Researcher: The target is a DUF2732 domain-containing protein from Pseudomonadaceae: MNSAARRTRKTLDLVAYHNERAALAVMKMAERMECQVLRGELLEVIHSLNQDAADLRQVRQALDVDERRRA

The starting antibody Fv, numbered sequentially along each chain, is: VH: EVQLVQSGAEVKKPGSSVKVSCKASGGIFSSLELSWVRQAPGQGLEWMGGIIPQFGTINYAQKFQGRVTITADESTSTAYMELSSLRSEDTAVYYCARLFWYVVVDPRGDGSWGQGTLVTVSS VL: NFMLTQPHSVSESPGKTVTISCTRSSGSGRFIFVYWYQQRPGSAPTTVIYRSDGGPSGVPDRFSGSIDSSSNSASLTISGLKTEDEADYYCQSNDYTKSVIVFGGGTKLTVL

Co-folded model of the target and the binder:
């Protein structure tokens, strides 16, 4: 595995993690938000961040399966 | 999808310790949020604590603070829960589970549970 | 931590609809996500609801979840009840500030 492939794996992990951390921060706000309209907007952001992280984790997992087969 | 396989049943004496293992497959182990949950006979589910191996993030339920130690070994994709100073009321089935306790729930997560490990504490 | 309160037991006939409630204690913040677990006798729990704001993911359509923000409660609804639905059901939510998980006390569903 070359350095570009290693860098790609690390980038996927880091970006997924950042999205997960951001979703958590927004969740803490949503939990304390009394305004129903604003809370709904926060939930939409949380959903998008979780979806992106899940997609990145799925792609990252596919790279691990492929690497195990070559090893 | 993540699969969790636990170590076998154990019989322990009061005052001793038990260490239960949970081997994960089908995911990136370091990024998993893993929890330990126990269930005494006829009782409900009780969260004990969790670990995220990638960040070394560990948190324990207050009830178990000081008696429980949760660790992970990334080279074997295995998490461990050790409970010390065992008493008869620690007799329970111990589960490892993929429960999201630190980050917001992954909408594509499968919420996998291990098969459970019966720990019996008797003299 | 907050508490999640469930009825101890519910029962209903095959083919009918049952609803199991899960109420988050007062003054503890809003119920945002709820998770529901099914546990048949002698088995490990299985996840039946991943999210509280829509239908179940990877679970038959007859299982559904909802949250009522005004009463700060969640509900698991099972329609077309089958005998294999007889199980214990647990709700779960998170205290995101403390990074802990809170389970409800569980509800025994009997299908008569």
């Amino acid at each position: 595995m070359n350095s570009a492939a290693r860098r790609t794996r690390k980038t996927l992990d880091l970006v997924a993690y950042h999205n997960e951390r951001a979703a958590l921060a927004v969740m803490k706000m949503a939990e304390r938000m009394e305004c129903q309209v604003l809370r709904g907007e926060l939930l939409e952001v949380i959903h998008s961040l979780n979806q992106d992280a899940a997609d990145l984790r799925q792609v990252r997992q596919a790279l691990d399966v492929d690497e195990r087969r070559r090893a | 999808e993540v699969q969790l396989v636990q170590s076998g049943a154990e019989v322990k004496k009061p005052g001793s310790s038990v260490k239960v293992s949970c081997k994960a497959s089908g995911g990136i182990f370091s990024s998993l949020e893993l929890s330990w949950v126990r269930q005494a006979p006829g009782q409900g589910l009780e969260w004990m604590g969790g670990i995220i191996p990638q960040f070394g993030t560990i948190n324990y339920a207050q009830k178990f603070q000081g008696r429980v130690t949760i660790t992970a070994d990334e080279s074997t994709s295995t998490a461990y829960m050790e409970l010390s100073s065992l008493r008869s009321e620690d007799t329970a089935v111990y589960y490892c589970a993929r429960l999201f306790w630190y980050v917001v729930v992954d909408p594509r997560g499968d919420g996998s549970w291990g098969q459970g490990t019966l720990v019996t504490v008797s003299s | 931590n907050f508490m999640l309160t469930q009825p101890h037991s519910v029962s209903e006939s095959p083919g009918k609809t049952v609803t199991i409630s899960c109420t988050r204690s007062s003054g503890s913040g809003r119920f945002i996500f709820v998770y529901w677990y099914q546990q048949r006798p002698g088995s490990a729990p299985t996840t039946v609801i991943y999210r509280s704001d829509g239908g179940p993911s990877g679970v038959p359509d007859r299982f559904s979840g909802s949250i009522d923000s005004s009463s700060n409660s969640a509900s698991l609804t099972i329609s077309g009840l089958k005998t294999e639905d007889e199980a214990d059901y647990y709700c779960q939510s998170n205290d995101y500030t403390k990074s802990v998980i809170v389970f409800g006390g569980g509800t025994k569903l009997t299908v008569l």

Modeller: All structures and outcomes discussed here are computed predictions, unverified by experiment.

Researcher: With H: and L: marking the binder's heavy and light chains, and target residues unprefixed, is the H:V103D, L:G29H, L:I32M variant worth synthesizing for tighter binding?

Modeller: No, it is predicted to bind worse. In the starting design, our template, H:V103 rests against E20, L:G29 grazes E31, and L:I32 contacts M27, A30, E31 and L43. Aspartate might repel E20, but the variant has no reliable placement, so the cause is uncertain.

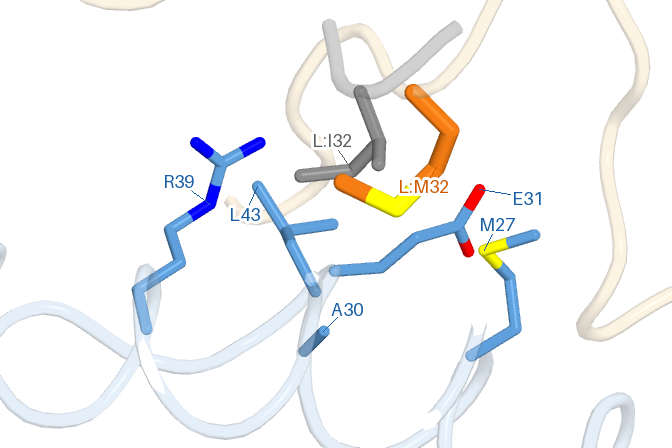
L:I32M is shown with the old side chain gray, the new orange, and target residues M27, A30, E31, R39 and L43 blue. Here and below, any dashes link polar atoms that lie close in one sampled model; the discussion ignores those that don't recur across predictions.

Researcher: Estimate whether H:I28H, H:V105L and L:Y96N together improve, impair or maintain binding.

Modeller: They are expected to impair it. In the template, H:I28 meets R60 and Q61, H:V105 brushes N50, and L:Y96 covers L24 and M27. Asparagine would plausibly cover that hydrophobic pair poorly, though the new contacts cannot be modelled confidently.

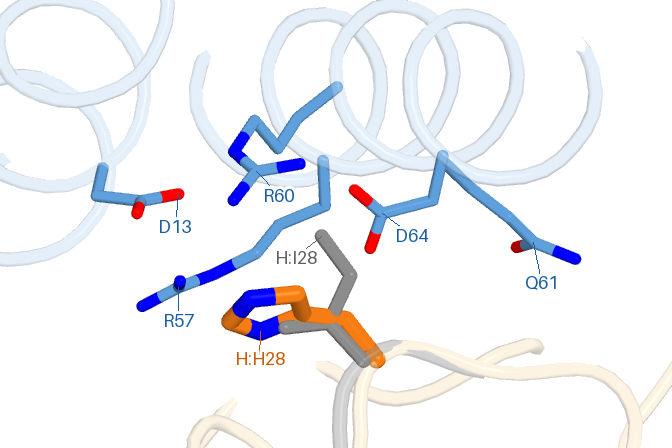
H:I28H is overlaid on the template's pose near R57, R60 and Q61.

Researcher: What's the binding outcome of H:F55L with L:I32E?

Modeller: A predicted reduction, with no dependable pose. One mutation removes the ring lying against Y17, and the other puts a negative charge beside M27, L43 and the acidic E31. Either could hurt, and the template stays.

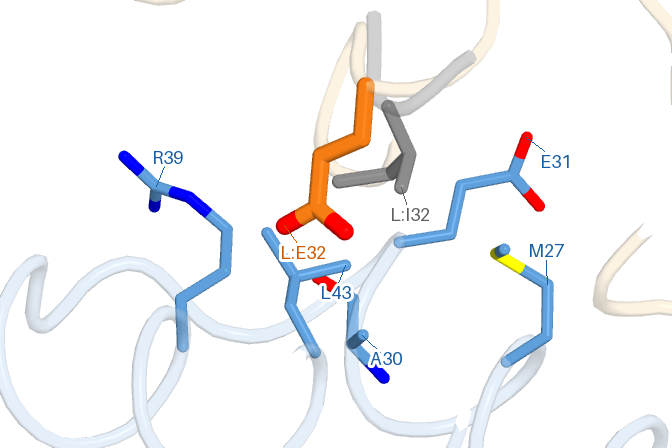
L:I32E is overlaid on the template's pose among M27, A30, E31, R39 and L43.

Researcher: Is complex formation favoured or disfavoured by H:V104I, L:R51Q and L:D95S?

Modeller: Strongly favoured in the prediction, and this becomes the template. H:V104 contacts M27 and L:R51 hydrogen-bonds to H47, whereas neither replacement holds a steady contact. Conversely, L:S95 makes a hydrogen bond to E31 that the aspartate lacks.

The binder also shifts: H:V103 leaves E20, H:Y102 reaches M27, and L:Y96 gains K28 and a backbone hydrogen bond to E31. Exchanging an acid for a hydroxyl near E31 may drive the gain, but no mutation is tested alone.

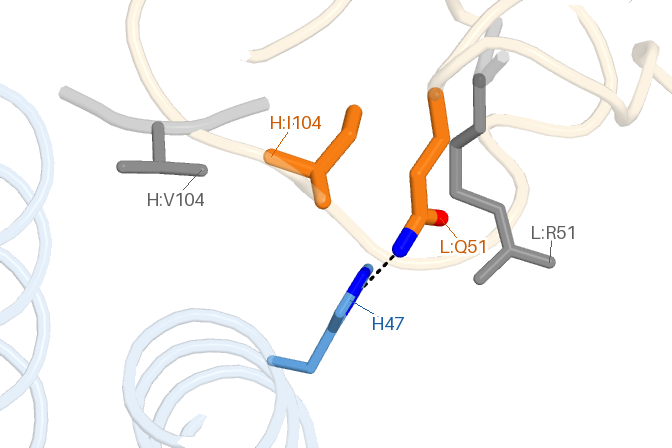
H:V104I and L:R51Q appear with H47, the earlier binder overlaid on the variant's pose.

Researcher: Does L:I32L with L:T97V leave binding unchanged?

Modeller: No, predicted binding goes up, and both mutations enter the template. L:L32 keeps the isoleucine's contacts with A30, E31 and L43 and adds M27 and R39, so leucine's branching may fit this patch better. L:V97, like threonine, lies against K28, E31 and R32, and despite lacking a hydroxyl it hydrogen-bonds to E31 through the backbone. Elsewhere, H:Y102 gains I46, L:R30 presses against E31, and L:F33 meets L43. The two mutations' contributions cannot be separated.

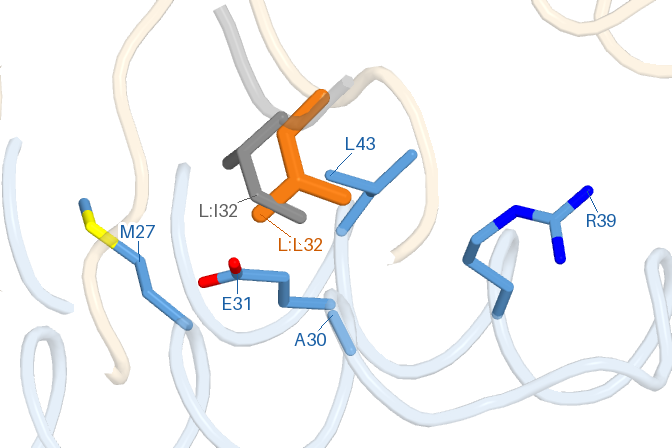
L:I32L is shown among M27, A30, E31, R39 and L43.

Researcher: For L:L32D with L:S95A, indicate the direction of any change in binding.

Modeller: Sharply downward, as modelled. L:D32 forms a salt bridge with R39 but gives up leucine's broad packing, while alanine loses serine's hydrogen bond to E31. The L:R24 salt bridge and L:R30 backbone bond to E31 also disappear. One new charge pair apparently cannot repay those losses.

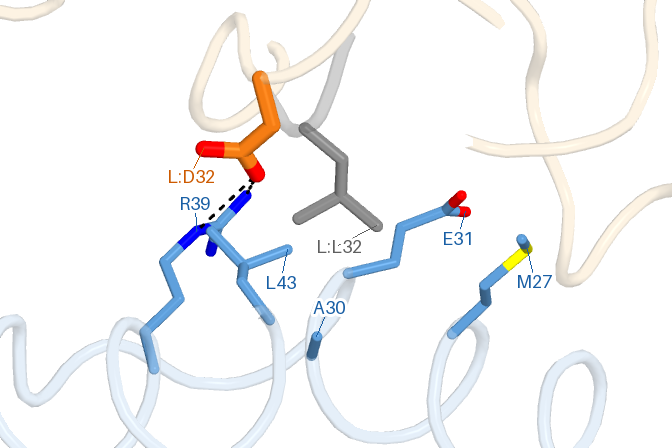
L:L32D is shown among M27, A30, E31, R39 and L43.

Researcher: Is H:Q54T with H:T57E worth synthesizing if I want tighter binding?

Modeller: Probably not; predicted binding is about the same. H:T54 trades glutamine's glancing contact with Y17 for packing against E20, and H:57 has no stable contact with either side chain. H:Y102 loses I46. Neither mutation is kept.

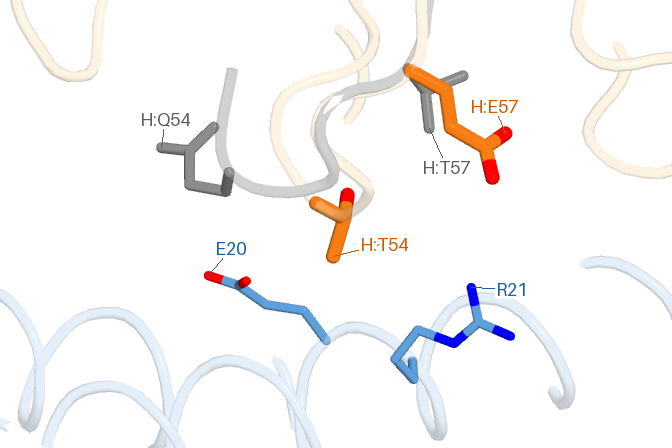
H:Q54T and H:T57E appear with E20 and R21, the template overlaid on the variant's pose.

Researcher: Estimate whether L:S28R, L:L32N and L:S95P improve, impair or maintain binding.

Modeller: They are expected to impair it severely, leaving no credible pose. L:S28 only skims E31, but L:L32 covers the patch around M27 and L43, and L:S95 bonds to E31. Polar asparagine probably suits that patch poorly, while proline removes the hydroxyl and could distort the loop.

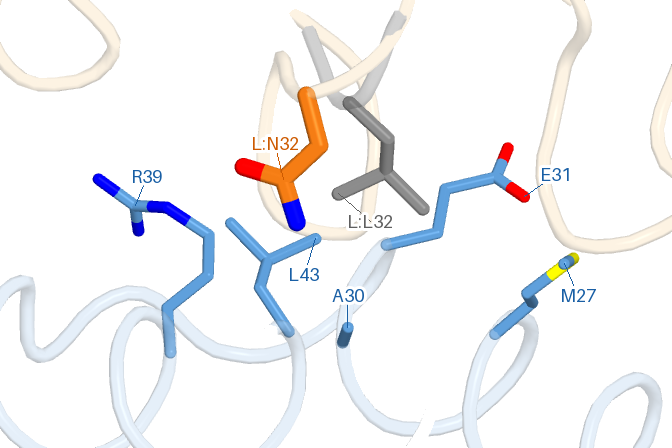
L:L32N is overlaid on the template's pose among M27, A30, E31, R39 and L43.

Researcher: What's the binding outcome of L:L32Y, L:S95D and L:V97Y?

Modeller: A large predicted reduction. Tyrosines may be too bulky where leucine fits beside A30 and L43 and valine beside K28 and R32. Aspartate also puts an acid back in place of a hydrogen-bond partner for E31. Without a reliable pose, these remain inferences.

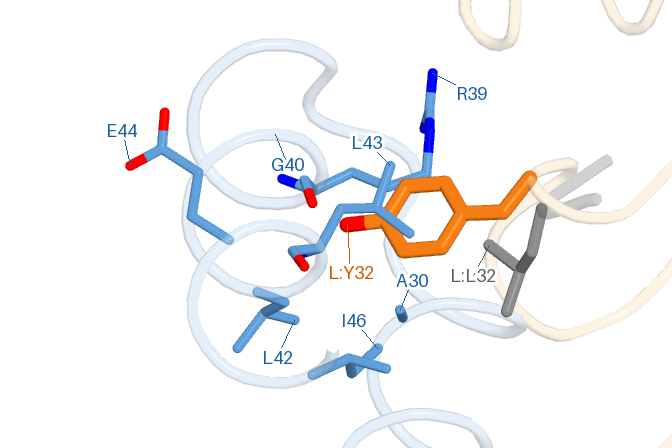
L:L32Y is overlaid on the template's pose near A30, R39, L43 and I46.

Researcher: Is complex formation favoured or disfavoured by H:F55D, L:G29H and L:Y96L?

Modeller: Strongly disfavoured in the prediction. The template sets H:F55 against Y17 and R21, and L:Y96 across L24, M27 and K28. Losing both rings probably costs packing, and histidine may crowd E31 where glycine hardly reaches it. The new contacts are unresolved.

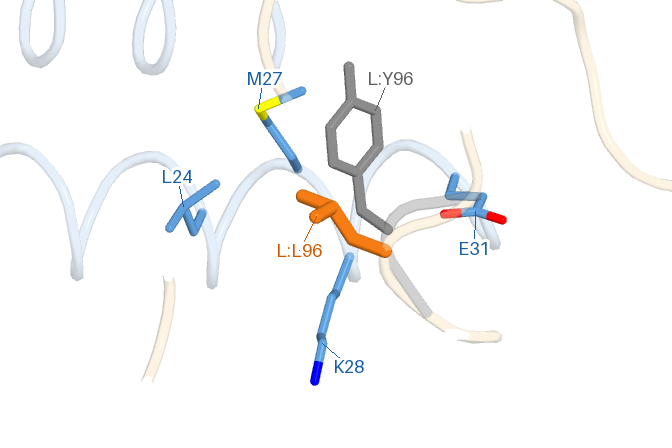
L:Y96L is shown with L24, M27, K28 and E31.

Researcher: Do L:R30Y, L:S52N and L:V97I leave binding unchanged?

Modeller: Yes, roughly unchanged as computed, so the template stays. L:Y30 keeps the backbone bond to E31 and lies along R32, M33, E34 and R39. It loses arginine's salt bridge with E34 but also its like-charge approach to R39, which may balance out. L:I97 reproduces valine's contacts, and L:52 remains unengaged.

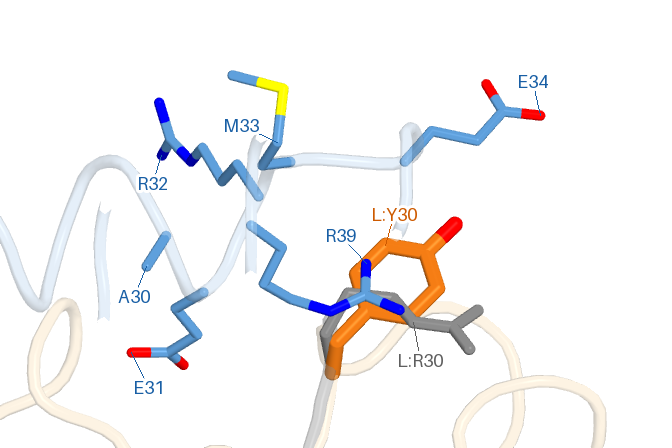
L:R30Y is shown with E31, R32, M33, E34 and R39.

Researcher: For H:V103L, L:G29Y and L:V97Y, which way does binding move, if at all?

Modeller: Steeply downward in the prediction, with no trustworthy placement. H:V103 has no steady partner in the template, so suspicion falls on the tyrosines. Both L:G29 and L:V97 sit by E31, where large rings could disrupt the hydrogen bonds.

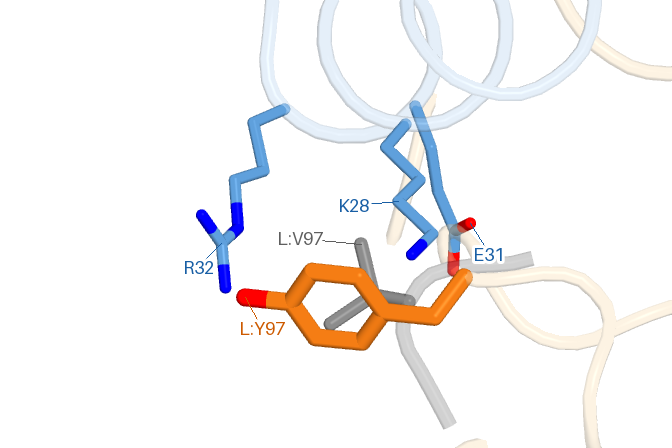
L:V97Y is overlaid on the template's pose near K28, E31 and R32.

Researcher: Is H:Y102S with L:Q51R worth synthesizing for tighter binding?

Modeller: Probably not; modelled binding looks unchanged, and the template stays. H:Y102 contacts M27, I46 and N50 and hydrogen-bonds to H47, whereas serine merely grazes M27. Neither residue at L:51 engages the target steadily. The contacts do not explain why so much can be lost at no apparent cost.

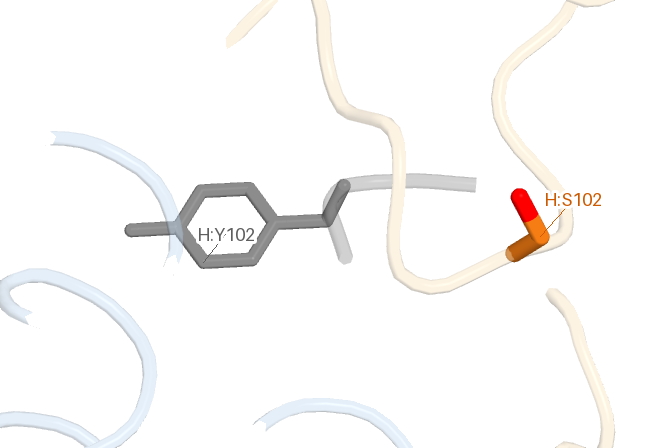
H:Y102S is shown with the template overlaid on the variant's pose and no target residue close enough to draw.

Researcher: Estimate whether H:V103K with H:R108I improves, impairs or maintains binding.

Modeller: It is expected to maintain it. Neither position holds a stable target contact before or after, which probably explains the tolerance of altered charge. H:Y102 again loses I46, and neither mutation is kept.

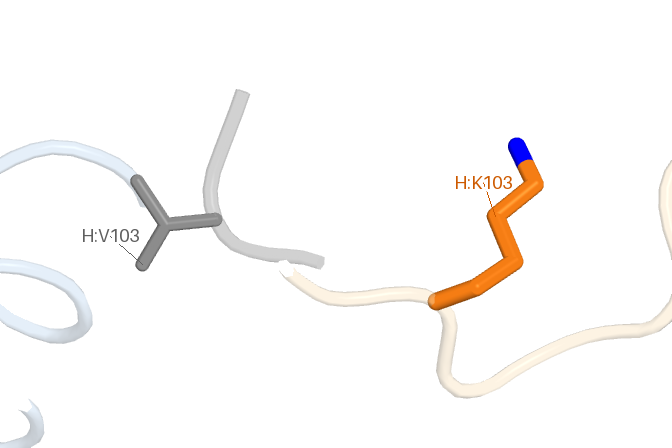
H:V103K is shown with the template overlaid on the variant's pose and no target residue within drawing range.

Researcher: What's the binding outcome of H:R108D, L:R30G and L:Y96F?

Modeller: A large predicted reduction. H:108 stays unengaged, and L:F96 preserves tyrosine's contacts. L:G30, however, loses the backbone bond to E31 and the salt bridge with E34, and only brushes R39. L:R24 also parts from E31, L:L32 from R39, and L:S69 from Q36. Glycine is the likeliest cause, perhaps because it loosens the loop, though it is not tested alone.

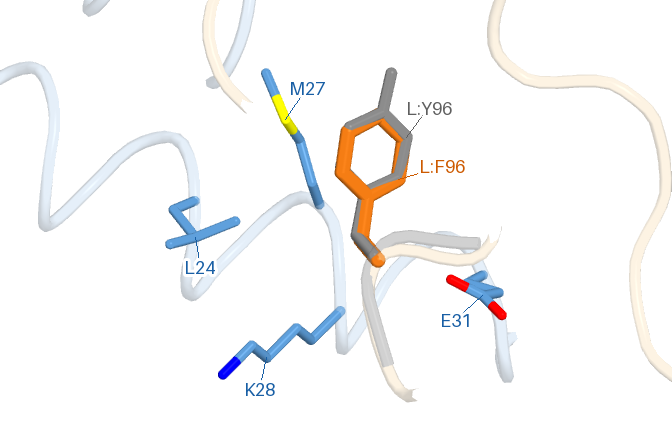
L:Y96F is shown with L24, M27, K28 and E31.

Researcher: Which design is best overall?

Modeller: The template carrying H:V104I, L:I32L, L:R51Q, L:D95S and L:T97V is predicted to bind far better than the start, with moderate confidence in its interface. Its sequence is: VH: EVQLVQSGAEVKKPGSSVKVSCKASGGIFSSLELSWVRQAPGQGLEWMGGIIPQFGTINYAQKFQGRVTITADESTSTAYMELSSLRSEDTAVYYCARLFWYVIVDPRGDGSWGQGTLVTVSS VL: NFMLTQPHSVSESPGKTVTISCTRSSGSGRFLFVYWYQQRPGSAPTTVIYQSDGGPSGVPDRFSGSIDSSSNSASLTISGLKTEDEADYYCQSNSYVKSVIVFGGGTKLTVL

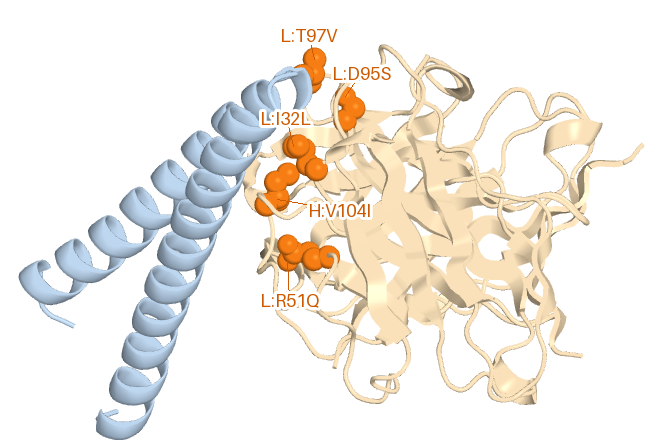
The final complex shows the target pale blue, the binder pale orange, and side chains differing from the start as orange spheres.

Researcher: What does this target want from a binder?

Modeller: The predictions favour a light-chain grip around E31: a salt bridge from L:R24, a hydrogen bond from serine at L:95, and backbone bonds involving L:30, L:96 and L:97. Around it, they favour leucine at L:32 against M27, A30 and L43, an aromatic ring at L:96 over L24, M27 and K28, valine or isoleucine at L:97, and arginine or tyrosine at L:30. H:F55 adds packing against Y17 and R21, while H:102, H:103 and H:108 appear more tolerant in this pose.

They disfavour variants with polar or bulky residues at L:32, loss of serine at L:95, rings at L:29 or L:97, glycine at L:30, or loss of the rings at H:55 and L:96. Because every variant combines mutations, each of these preferences is an inference.